Reshaping a minibinder against a bacterial DUF559 domain-containing protein

The surface covered by this binder, on a bacterial DUF559 domain-containing protein, runs from the end of a helix across neighbouring strands and loops. It is a patch of nonpolar side chains bordered by polar groups, and the 64-residue minibinder lay against it with its second and third helices. All structures and outcomes described here were computed, not measured.

Target sequence: MKPLARQMRREPTAAENRLWQRLKNKQILGYKFRRQHAIDRFIVDFICNQAQLVIEVDGEIHDYTQQQDGIRQEFLESLGLRVIRFRNEEVLEHIDGVVEEIVRYLEQNPTP

Starting binder sequence: MREIFEELLEKAKRDSKSLRELYRIAREGRKELEKNPDDPEFRRFFRWFQRRLFEVVMERNEAQ

Structure prediction before any mutation:
Amino acid sequence: MKPLARQMRREPTAAENRLWQRLKNKQILGYKFRRQHAIDRFIVDFICNQAQLVIEVDGEIHDYTQQQDGIRQEFLESLGLRVIRFRNEEVLEHIDGVVEEIVRYLEQNPTP
Amino acid sequence: MREIFEELLEKAKRDSKSLRELYRIAREGRKELEKNPDDPEFRRFFRWFQRRLFEVVMERNEAQ
């Protein structure tokens, strides 16, 4: 049974926009990323279906949000998705390092 | 065995009860894989299942 409402899309943050400029148009190793993509009742910041990779760009950690993040991450992982997270500051201030980390995950095949 | 799962996967494209059953199976299969990581036949089957389930979930979202 679905709860009261599905997660709704909202305006992307500056960090999300910055990372999207590096992910869009298959420019990283030819992988296609989608942003603000629905998976069941959750909306993920970025996903690459081919690599089974979800990327989340998060701000602050909160009591309530942290519990929901655990439930959400467990669900995503049960579907075979790998979930990686970056802080807003990392994306805005260290974007090249963020992209290098993403490339490292893309070069690792999902477990055979 | 795959045939039984294929039927349930196809049904879950429109039937929420079938989808919830598949979610339960996915959770339990992931725990089993963590507990017994040296079973390559189960790992190969479960990875196939996870990919198929993910495709079903994405198809349902696109139909919305």
């Amino acid at each position: 049974m679905k709860p009261l409402a599905r997660q709704m899309r909202r305006e992307p943050t500056a960090a999300e926009n910055r990372l999207w400029q590096r992910l869009k148009n298959k420019q990283i190793l030819g992988y296609k990323f989608r942003r603000q993509h629905a998976i069941d009742r959750f909306i993920v910041d970025f996903i690459c279906n081919q690599a089974q990779l979800v990327i989340e760009v998060d701000g602050e950690i909160h009591d309530y949000t942290q519990q929901q993040d655990g439930i959400r991450q467990e669900f995503l992982e049960s579907l075979g998705l790998r979930v990686i997270r970056f802080r807003n500051e990392e994306v805005l201030e260290h974007i090249d390092g963020v992209v290098e980390e993403i490339v490292r995950y893309l070069e690792q095949n999902p477990t055979p | 065995m795959r045939e039984i799962f294929e039927e349930l996967l196809e049904k879950a494209k429109r039937d929420s009860k079938s989808l919830r059953e598949l979610y339960r199976i996915a959770r339990e299969g992931r725990k089993e894989l963590e507990k017994n990581p040296d079973d390559p036949e189960f790992r190969r089957f479960f990875r196939w299942f996870q990919r198929r389930l993910f495709e079903v979930v994405m198809e349902r979202n696109e139909a919305q």

In the starting model, Tyr23 on the binder's second helix touched target Asp40, Phe75 and Leu79, while binder Ala26 and Arg30 met target Ser78 and Glu77, respectively. On the third helix, binder Gln50, Leu53 and Phe54 covered the target stretch from Leu79 to Leu81, and binder Val57, Met58 and Asn61 covered target His37 to Asp40. Each trial was built on, and compared with, the best design so far, called the reference.

The first trial combined R30K, K31R, F54L and E62D, and predicted affinity was higher. Binder Lys30 gave up the arginine's salt bridge to target Glu77, but binder Arg31 and Asp62 formed new ones with target Glu74 and Arg34. The smaller Leu54 of the binder left target Ile47 while staying against Asn49 and Leu81. Binder Met58 also reached target Arg34 and Asn49, and binder Asn61 hydrogen-bonded to target His37. Charge pairing and a better seated third helix may both have helped. All four substitutions were carried forward.

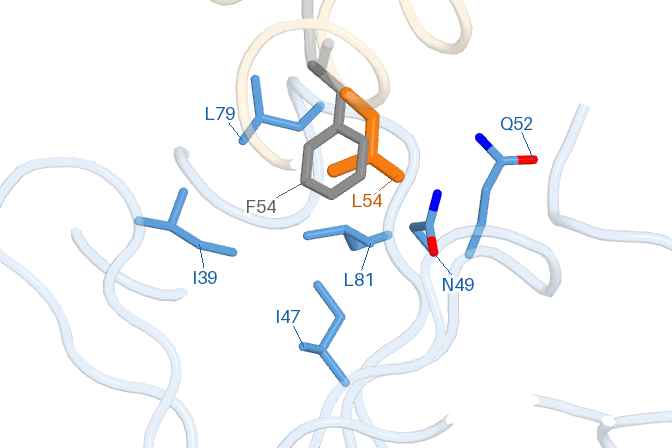
F54L is shown near target Ile47, Asn49 and Leu81, with the old side chain gray, the new one orange and target residues blue. Throughout, dashed lines are the polar contacts of just the one model drawn; the text goes by what most predictions agree on, which may be fewer bonds.

The second trial paired A26T with the reversal L54F and was predicted to diminish binding sharply. Binder Thr26 only grazed target Ser78, where alanine had fitted closely. Binder Phe54 regained target Ile47, but the contacts newly made by binder Met58 and Asn61 disappeared. Extra bulk at either site may have shifted the helices, so that one contact was recovered at the cost of others.

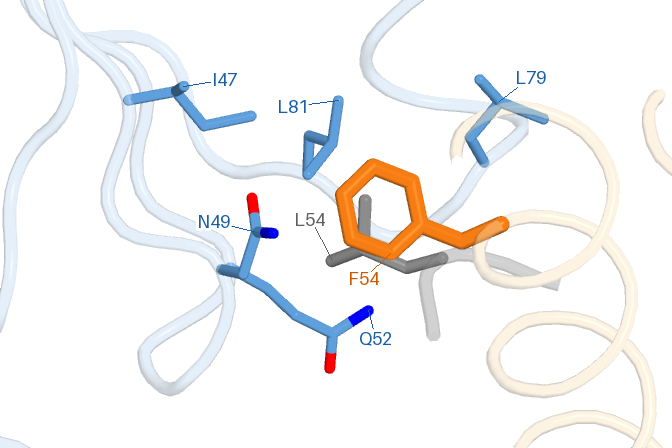
L54F is shown among target Ile47, Asn49 and Leu81.

With K30I, R31K and L53F in the third trial, the modelled interaction got much weaker. Binder Ile30 lost touch with target Ser78, and binder Lys31 did not keep the salt bridge to target Glu74. Binder Phe53 spread from target Leu79 onto Ser78, while binder Tyr23 left target Asp40 and Leu79. The larger ring may have crowded its neighbours.

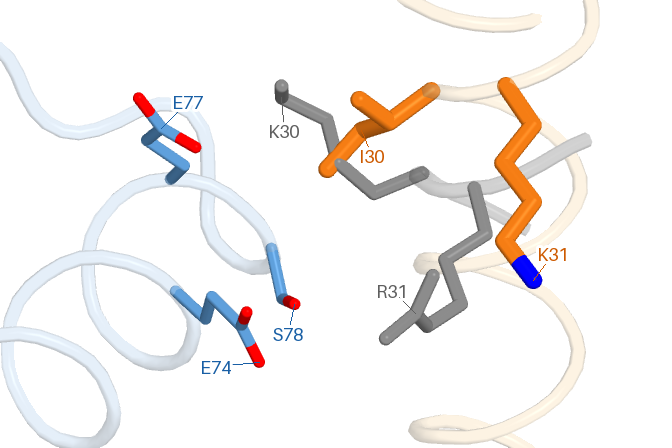
K30I and R31K are shown with target Glu74, Glu77 and Ser78.

In the fourth trial, A26L and L54I gave a far lower predicted affinity. The binder could not be placed reliably, so its new contacts were unknown. Leucine may have been too large for the space beside target Ser78, and isoleucine, which branches close to the backbone, may have fitted target Asn49 and Leu81 less well.

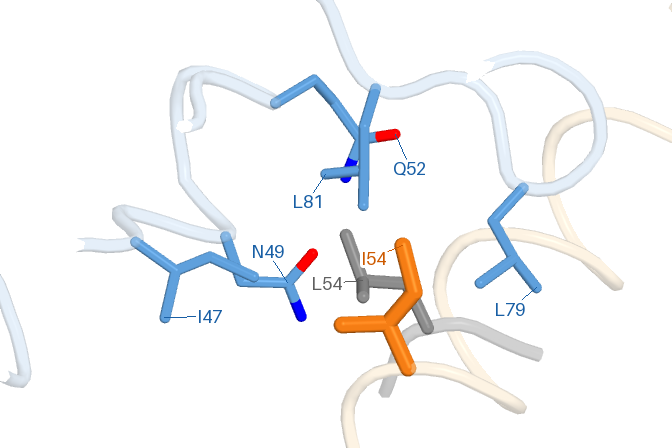
L54I is shown beside target Ile47, Asn49 and Leu81.

The fifth trial, F46T, Q50M and R51Q, was predicted to destabilize the complex greatly. Binder Met50 still covered target Leu79 and Gly80, but its side chain could not donate glutamine's hydrogen bond to the target Ser78 backbone. Binder Gln51 lost the arginine's hydrogen bond to target Gln52, and binder positions 26 and 46 both parted from target Ser78. Nonpolar contact apparently did not make up for the missing bonds.

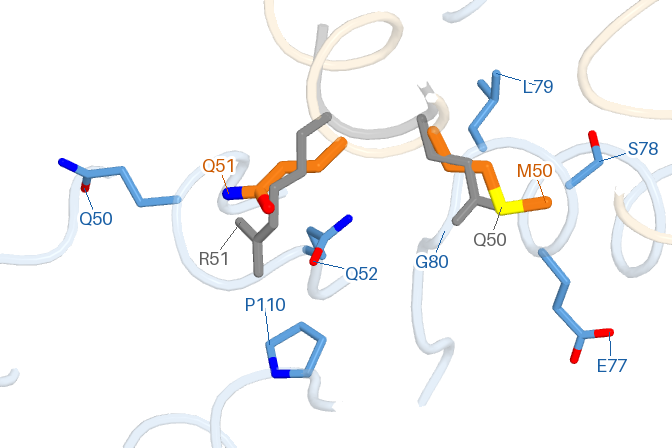
Q50M and R51Q are shown with target Gln52, Ser78, Leu79 and Gly80.

R31K, R51L and L53E made up the sixth trial, and predicted affinity was much lower. No dependable arrangement of the two chains emerged. The replaced residues had engaged target Glu74, Gln52 and Leu79, respectively. Glutamate facing target Leu79 was a plausible liability, since a charged group pays heavily for leaving water without finding a polar partner.

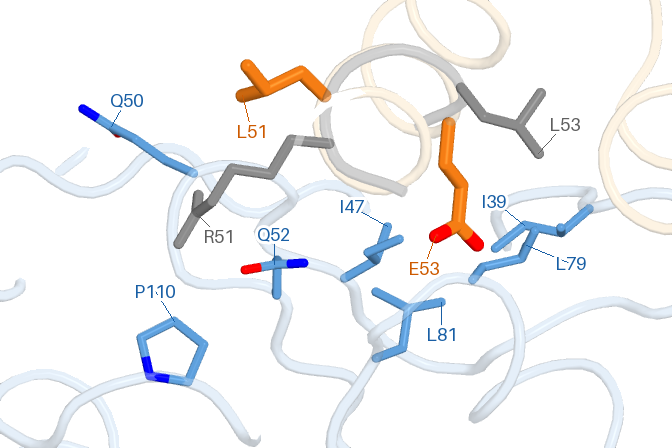
R51L and L53E are overlaid on the reference pose near target Gln52 and Leu79.

The seventh trial introduced Q50L and R51N, which were predicted to diminish binding severely. The position of the binder became uncertain. Leucine could not supply the side-chain hydrogen bond to the target Ser78 backbone, and asparagine may have been too short to reach target Gln52, a reading consistent with the fifth trial.

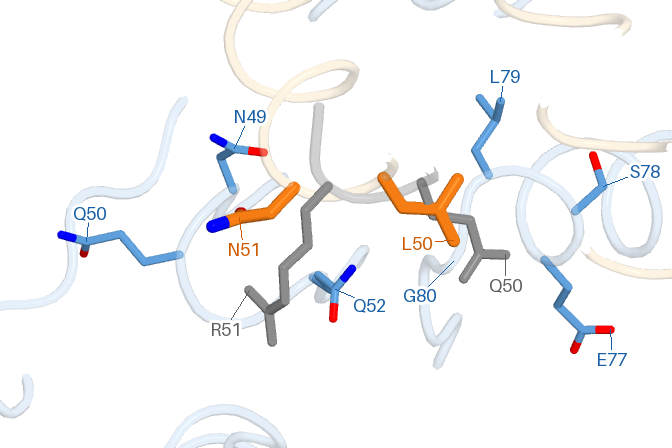
Q50L and R51N are shown near target Gln52, Ser78 and Gly80.

After R31H and L54W in the eighth trial, the modelled interaction was far weaker. Binder Trp54 added contacts with target Ile47 and Gln52 and a hydrogen bond to the target Asn49 backbone. However, binder Arg51 lost its bond to target Gln52, and binder Met58 left target Arg34 and His37. Binder His31 made no salt bridge with target Glu74, which now lay near the binder's like-charged Glu34. Tryptophan seemed to gain its contacts at the expense of the surrounding interface.

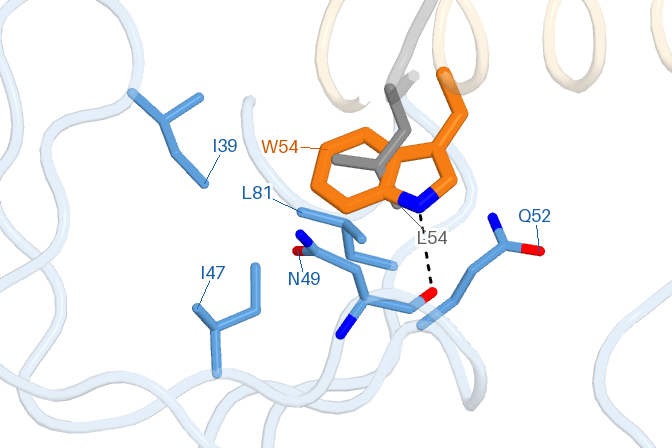
L54W is shown among target Ile47, Asn49, Gln52 and Leu81.

The ninth trial brought together A26L, R51M and M58L and was predicted to destabilize the complex strongly. There was no trustworthy model to inspect. Binder Met58 had spanned target Arg34, His37, Ile47 and Asn49, which the shorter leucine might not manage, but added bulk at position 26 or lost hydrogen bonding at 51 could equally have been responsible.

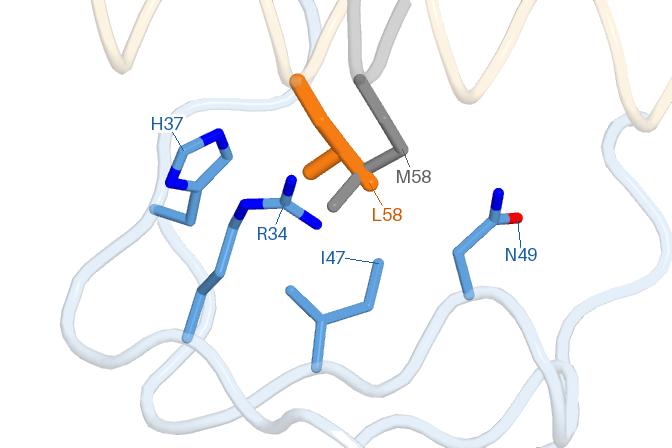
M58L is shown with target Arg34, His37, Ile47 and Asn49.

For the tenth trial, L53R, M58F and D62E, predicted affinity was far lower. The binding geometry was unresolved. Binder Arg53 put a charge where leucine had rested on target Leu79, binder Phe58 brought a ring in place of methionine, and binder Glu62 lengthened the partner of target Arg34. Their effects could not be separated.

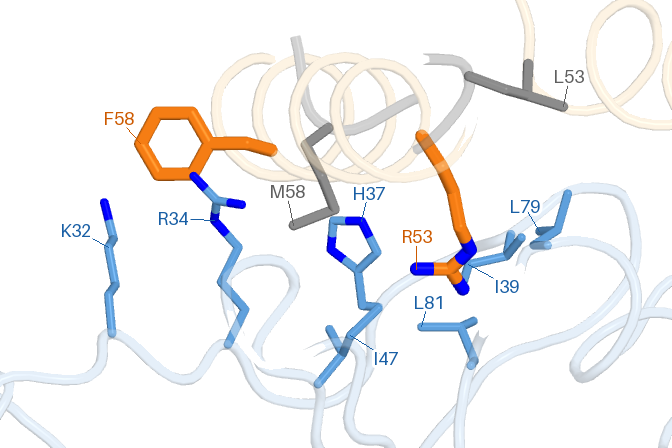
M58F and L53R are overlaid on the reference pose near target Arg34, His37 and Leu79.

The eleventh trial, F45L and V57I, was predicted to boost binding. Binder Ile57 rested on target Ile39 as valine had, and its extra carbon may have filled that nonpolar site better. Binder position 45 had no steady contact before or after, so any effect there was probably indirect. The salt bridge from binder Arg31 to target Glu74 vanished, suggesting that it was dispensable. The contacts offered no clear explanation for the gain, and both substitutions entered the reference.

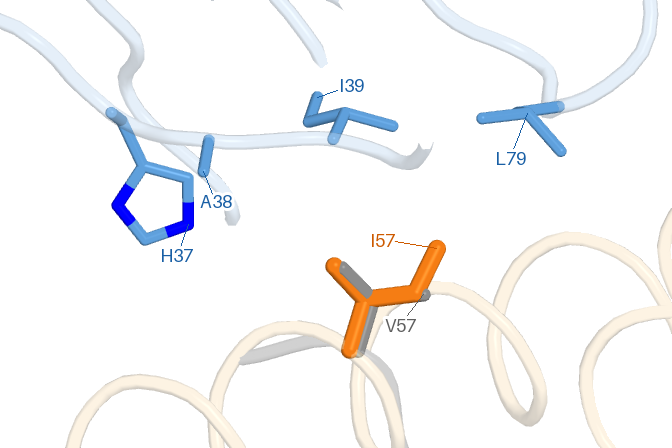
V57I is shown beside target His37, Ala38, Ile39 and Leu79.

Y23V, I57E, M58Q and N61Q, in the twelfth trial, made the modelled interaction much weaker. No reliable placement was found. Valine removed the ring that had covered target Phe75 and Leu79, charged or polar groups replaced the nonpolar partners of target Ile39 and Ile47, and glutamine lengthened the side chain bonded to target His37 and Ala38. Lost hydrophobic packing was a likely contributor.

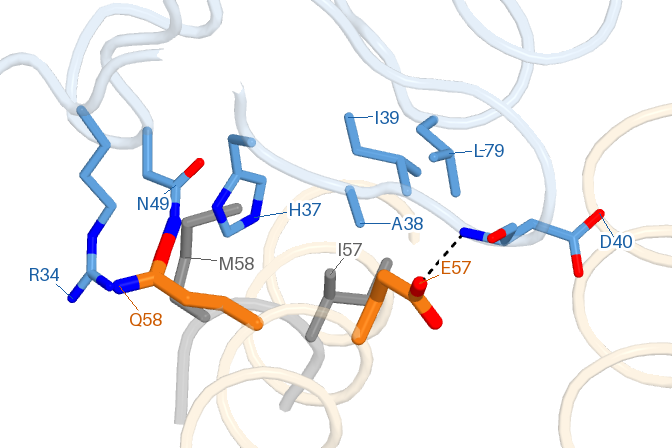
M58Q and I57E are shown with target Arg34, His37, Ile39 and Asp40.

The thirteenth trial tested Y23H, K30D, Q50E and R51K, and these were predicted to diminish binding greatly. The model was too uncertain to reveal contacts. Binder Lys30 had lain against target Glu77, where aspartate could be repelled. Binder Gln50 had hydrogen-bonded to the target Ser78 backbone, and charged glutamate, despite its similar shape, has no side-chain hydrogen to donate.

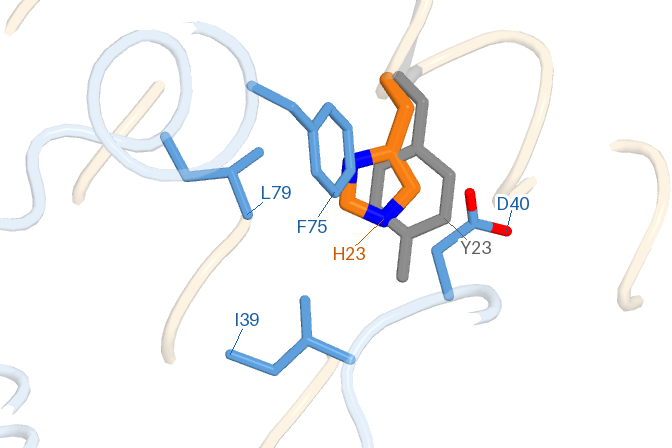
Y23H is overlaid on the reference pose beside target Asp40, Phe75 and Leu79.

With Y23E, Q50H, L54N and D62E in the fourteenth trial, predicted affinity was again far lower. The chains settled into no convincing arrangement. Binder Glu23 would have brought an acid close to target Asp40, and binder Asn54 would have offered a polar group to target Leu81, although the other two substitutions may also have mattered.

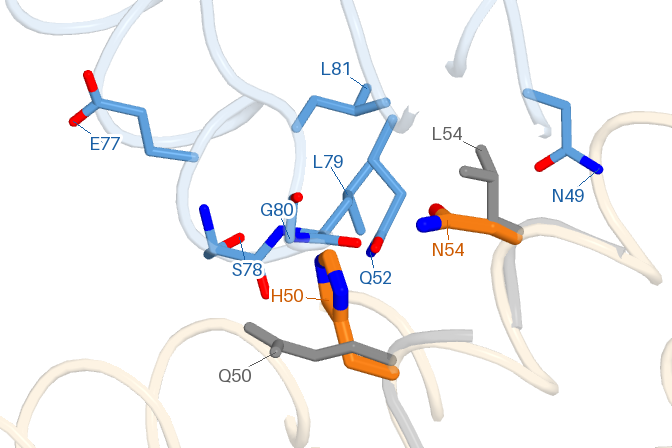
Q50H and L54N are overlaid on the reference pose near target Asn49, Ser78 and Leu81.

The fifteenth trial combined E7A, E55N and M58F and was predicted to stabilize the complex. Binder Asn55 hydrogen-bonded to target Asn49, which glutamate had only brushed, and binder Arg51 now bonded to both the side chain and backbone of that residue. Binder Phe58 kept methionine's partners, target Arg34, His37, Ile47 and Asn49, while binder position 7 stayed out of contact. The new hydrogen bonds plausibly helped, though no substitution was tested alone. The result also showed that phenylalanine at 58, part of the tenth trial, could be accommodated. This design became the reference.

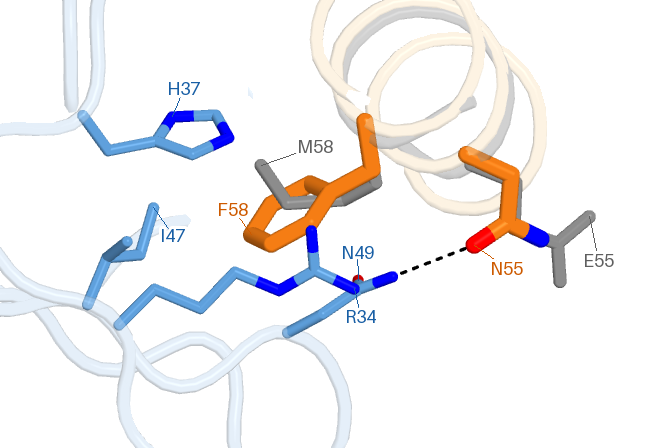
M58F and E55N are shown with target Arg34, His37, Ile47 and Asn49.

In the sixteenth trial, Y23F, A26M, K30R and R47M left the modelled interaction far weaker. Binder Phe23 kept target Asp40 and Phe75 but lost Leu79, and binder Met47 lacked the arginine's hydrogen bonds to the backbone of target Thr111 and Pro112. Binder Met26 still touched target Ser78, and binder Arg30 added a bond to the target Glu77 backbone. The longer side chain at 26 may have displaced the second helix.

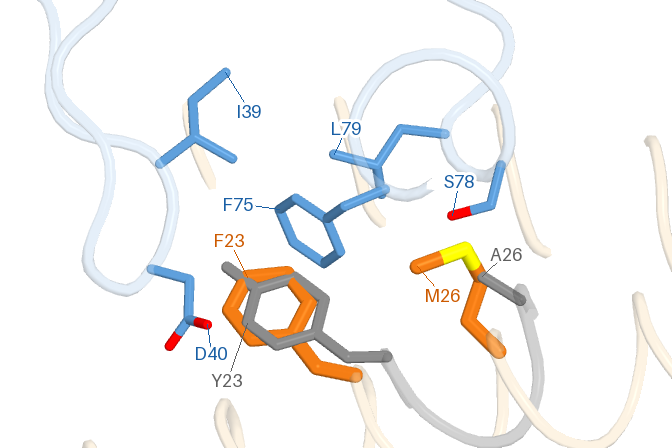
Y23F and A26M are shown near target Asp40, Phe75, Ser78 and Leu79.

A26L and R51M, the seventeenth trial, were predicted to destabilize the complex markedly. Binder Met51 stayed against target Gln52 but lost the hydrogen bonds to target Asn49. Binder Leu26 reached target Leu79, while binder Tyr23 withdrew from that residue and binder Lys30 left target Glu77. Both crowding and lost polar bonding could account for the result.

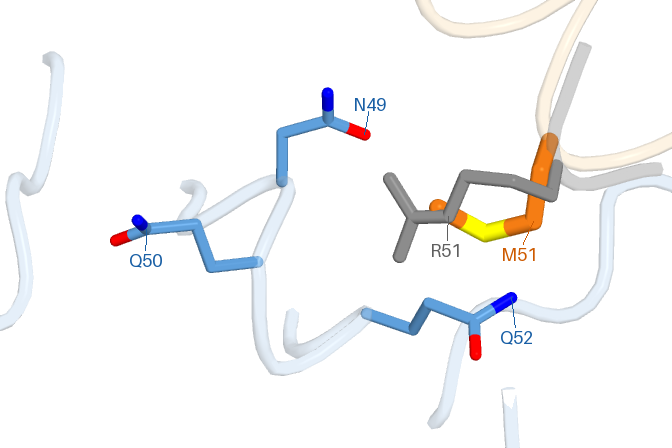
R51M is shown beside target Asn49, Gln50 and Gln52.

The eighteenth trial made R43K and R47Q, and predicted affinity was about unchanged. Both binder positions lost their hydrogen bonds to the end of the target chain, at Thr111 and Pro112, while binder Leu54 picked up target Gln52. Chain ends are often mobile, which may explain why these bonds seemed to matter little. The reference was retained.

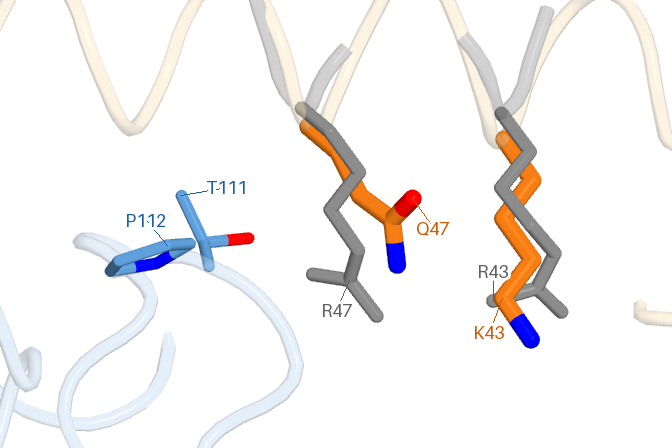
R47Q and R43K are shown with target Thr111 and Pro112.

The best design overall came from the fifteenth trial. It carried E7A, R30K, K31R, F45L, F54L, E55N, V57I, M58F and E62D, its interface was modelled with confidence, and its predicted affinity was far higher than that of the starting design.

Final binder sequence: MREIFEALLEKAKRDSKSLRELYRIAREGKRELEKNPDDPEFRRLFRWFQRRLLNVIFERNDAQ

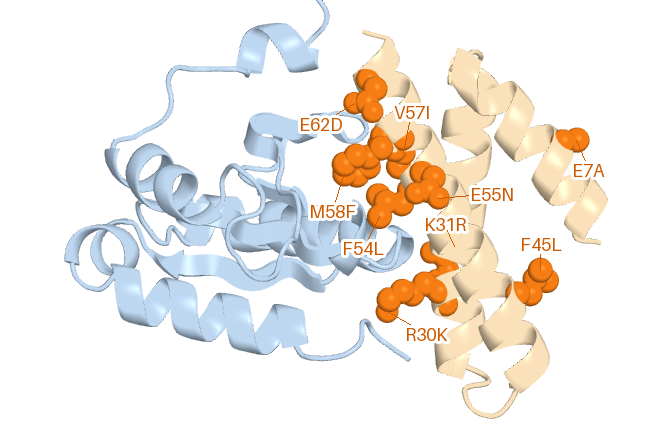
The whole final complex is shown with the target pale blue, the binder pale orange and the side chains that differ from the start as orange spheres.

Against this target, the predictions favored a nonpolar centre with closely matched side-chain sizes. Binder Tyr23 and Leu53 covered target Leu79, the small binder Ala26 sat against target Ser78, and binder Leu54, Ile57 and Phe58 met target Leu81, Ile39 and the His37 and Ile47 region, respectively. Around that centre they favored polar partners: binder Gln50 for the target Ser78 backbone, binder Arg51 and Asn55 for target Asn49, binder Asn61 for target His37 and Ala38, and binder Asp62 for target Arg34. Bonds to target Glu74 and the target's chain end appeared optional.

The predictions disfavored designs that enlarged binder position 26, put aromatic rings at 53 or 54, brought charged or polar groups into the nonpolar centre, or replaced binder Tyr23, Gln50 or Arg51. Because substitutions always came in groups, these preferences remain inferences. Added bulk fared best in the models where it preserved the packing of its neighbours at the centre of the interface.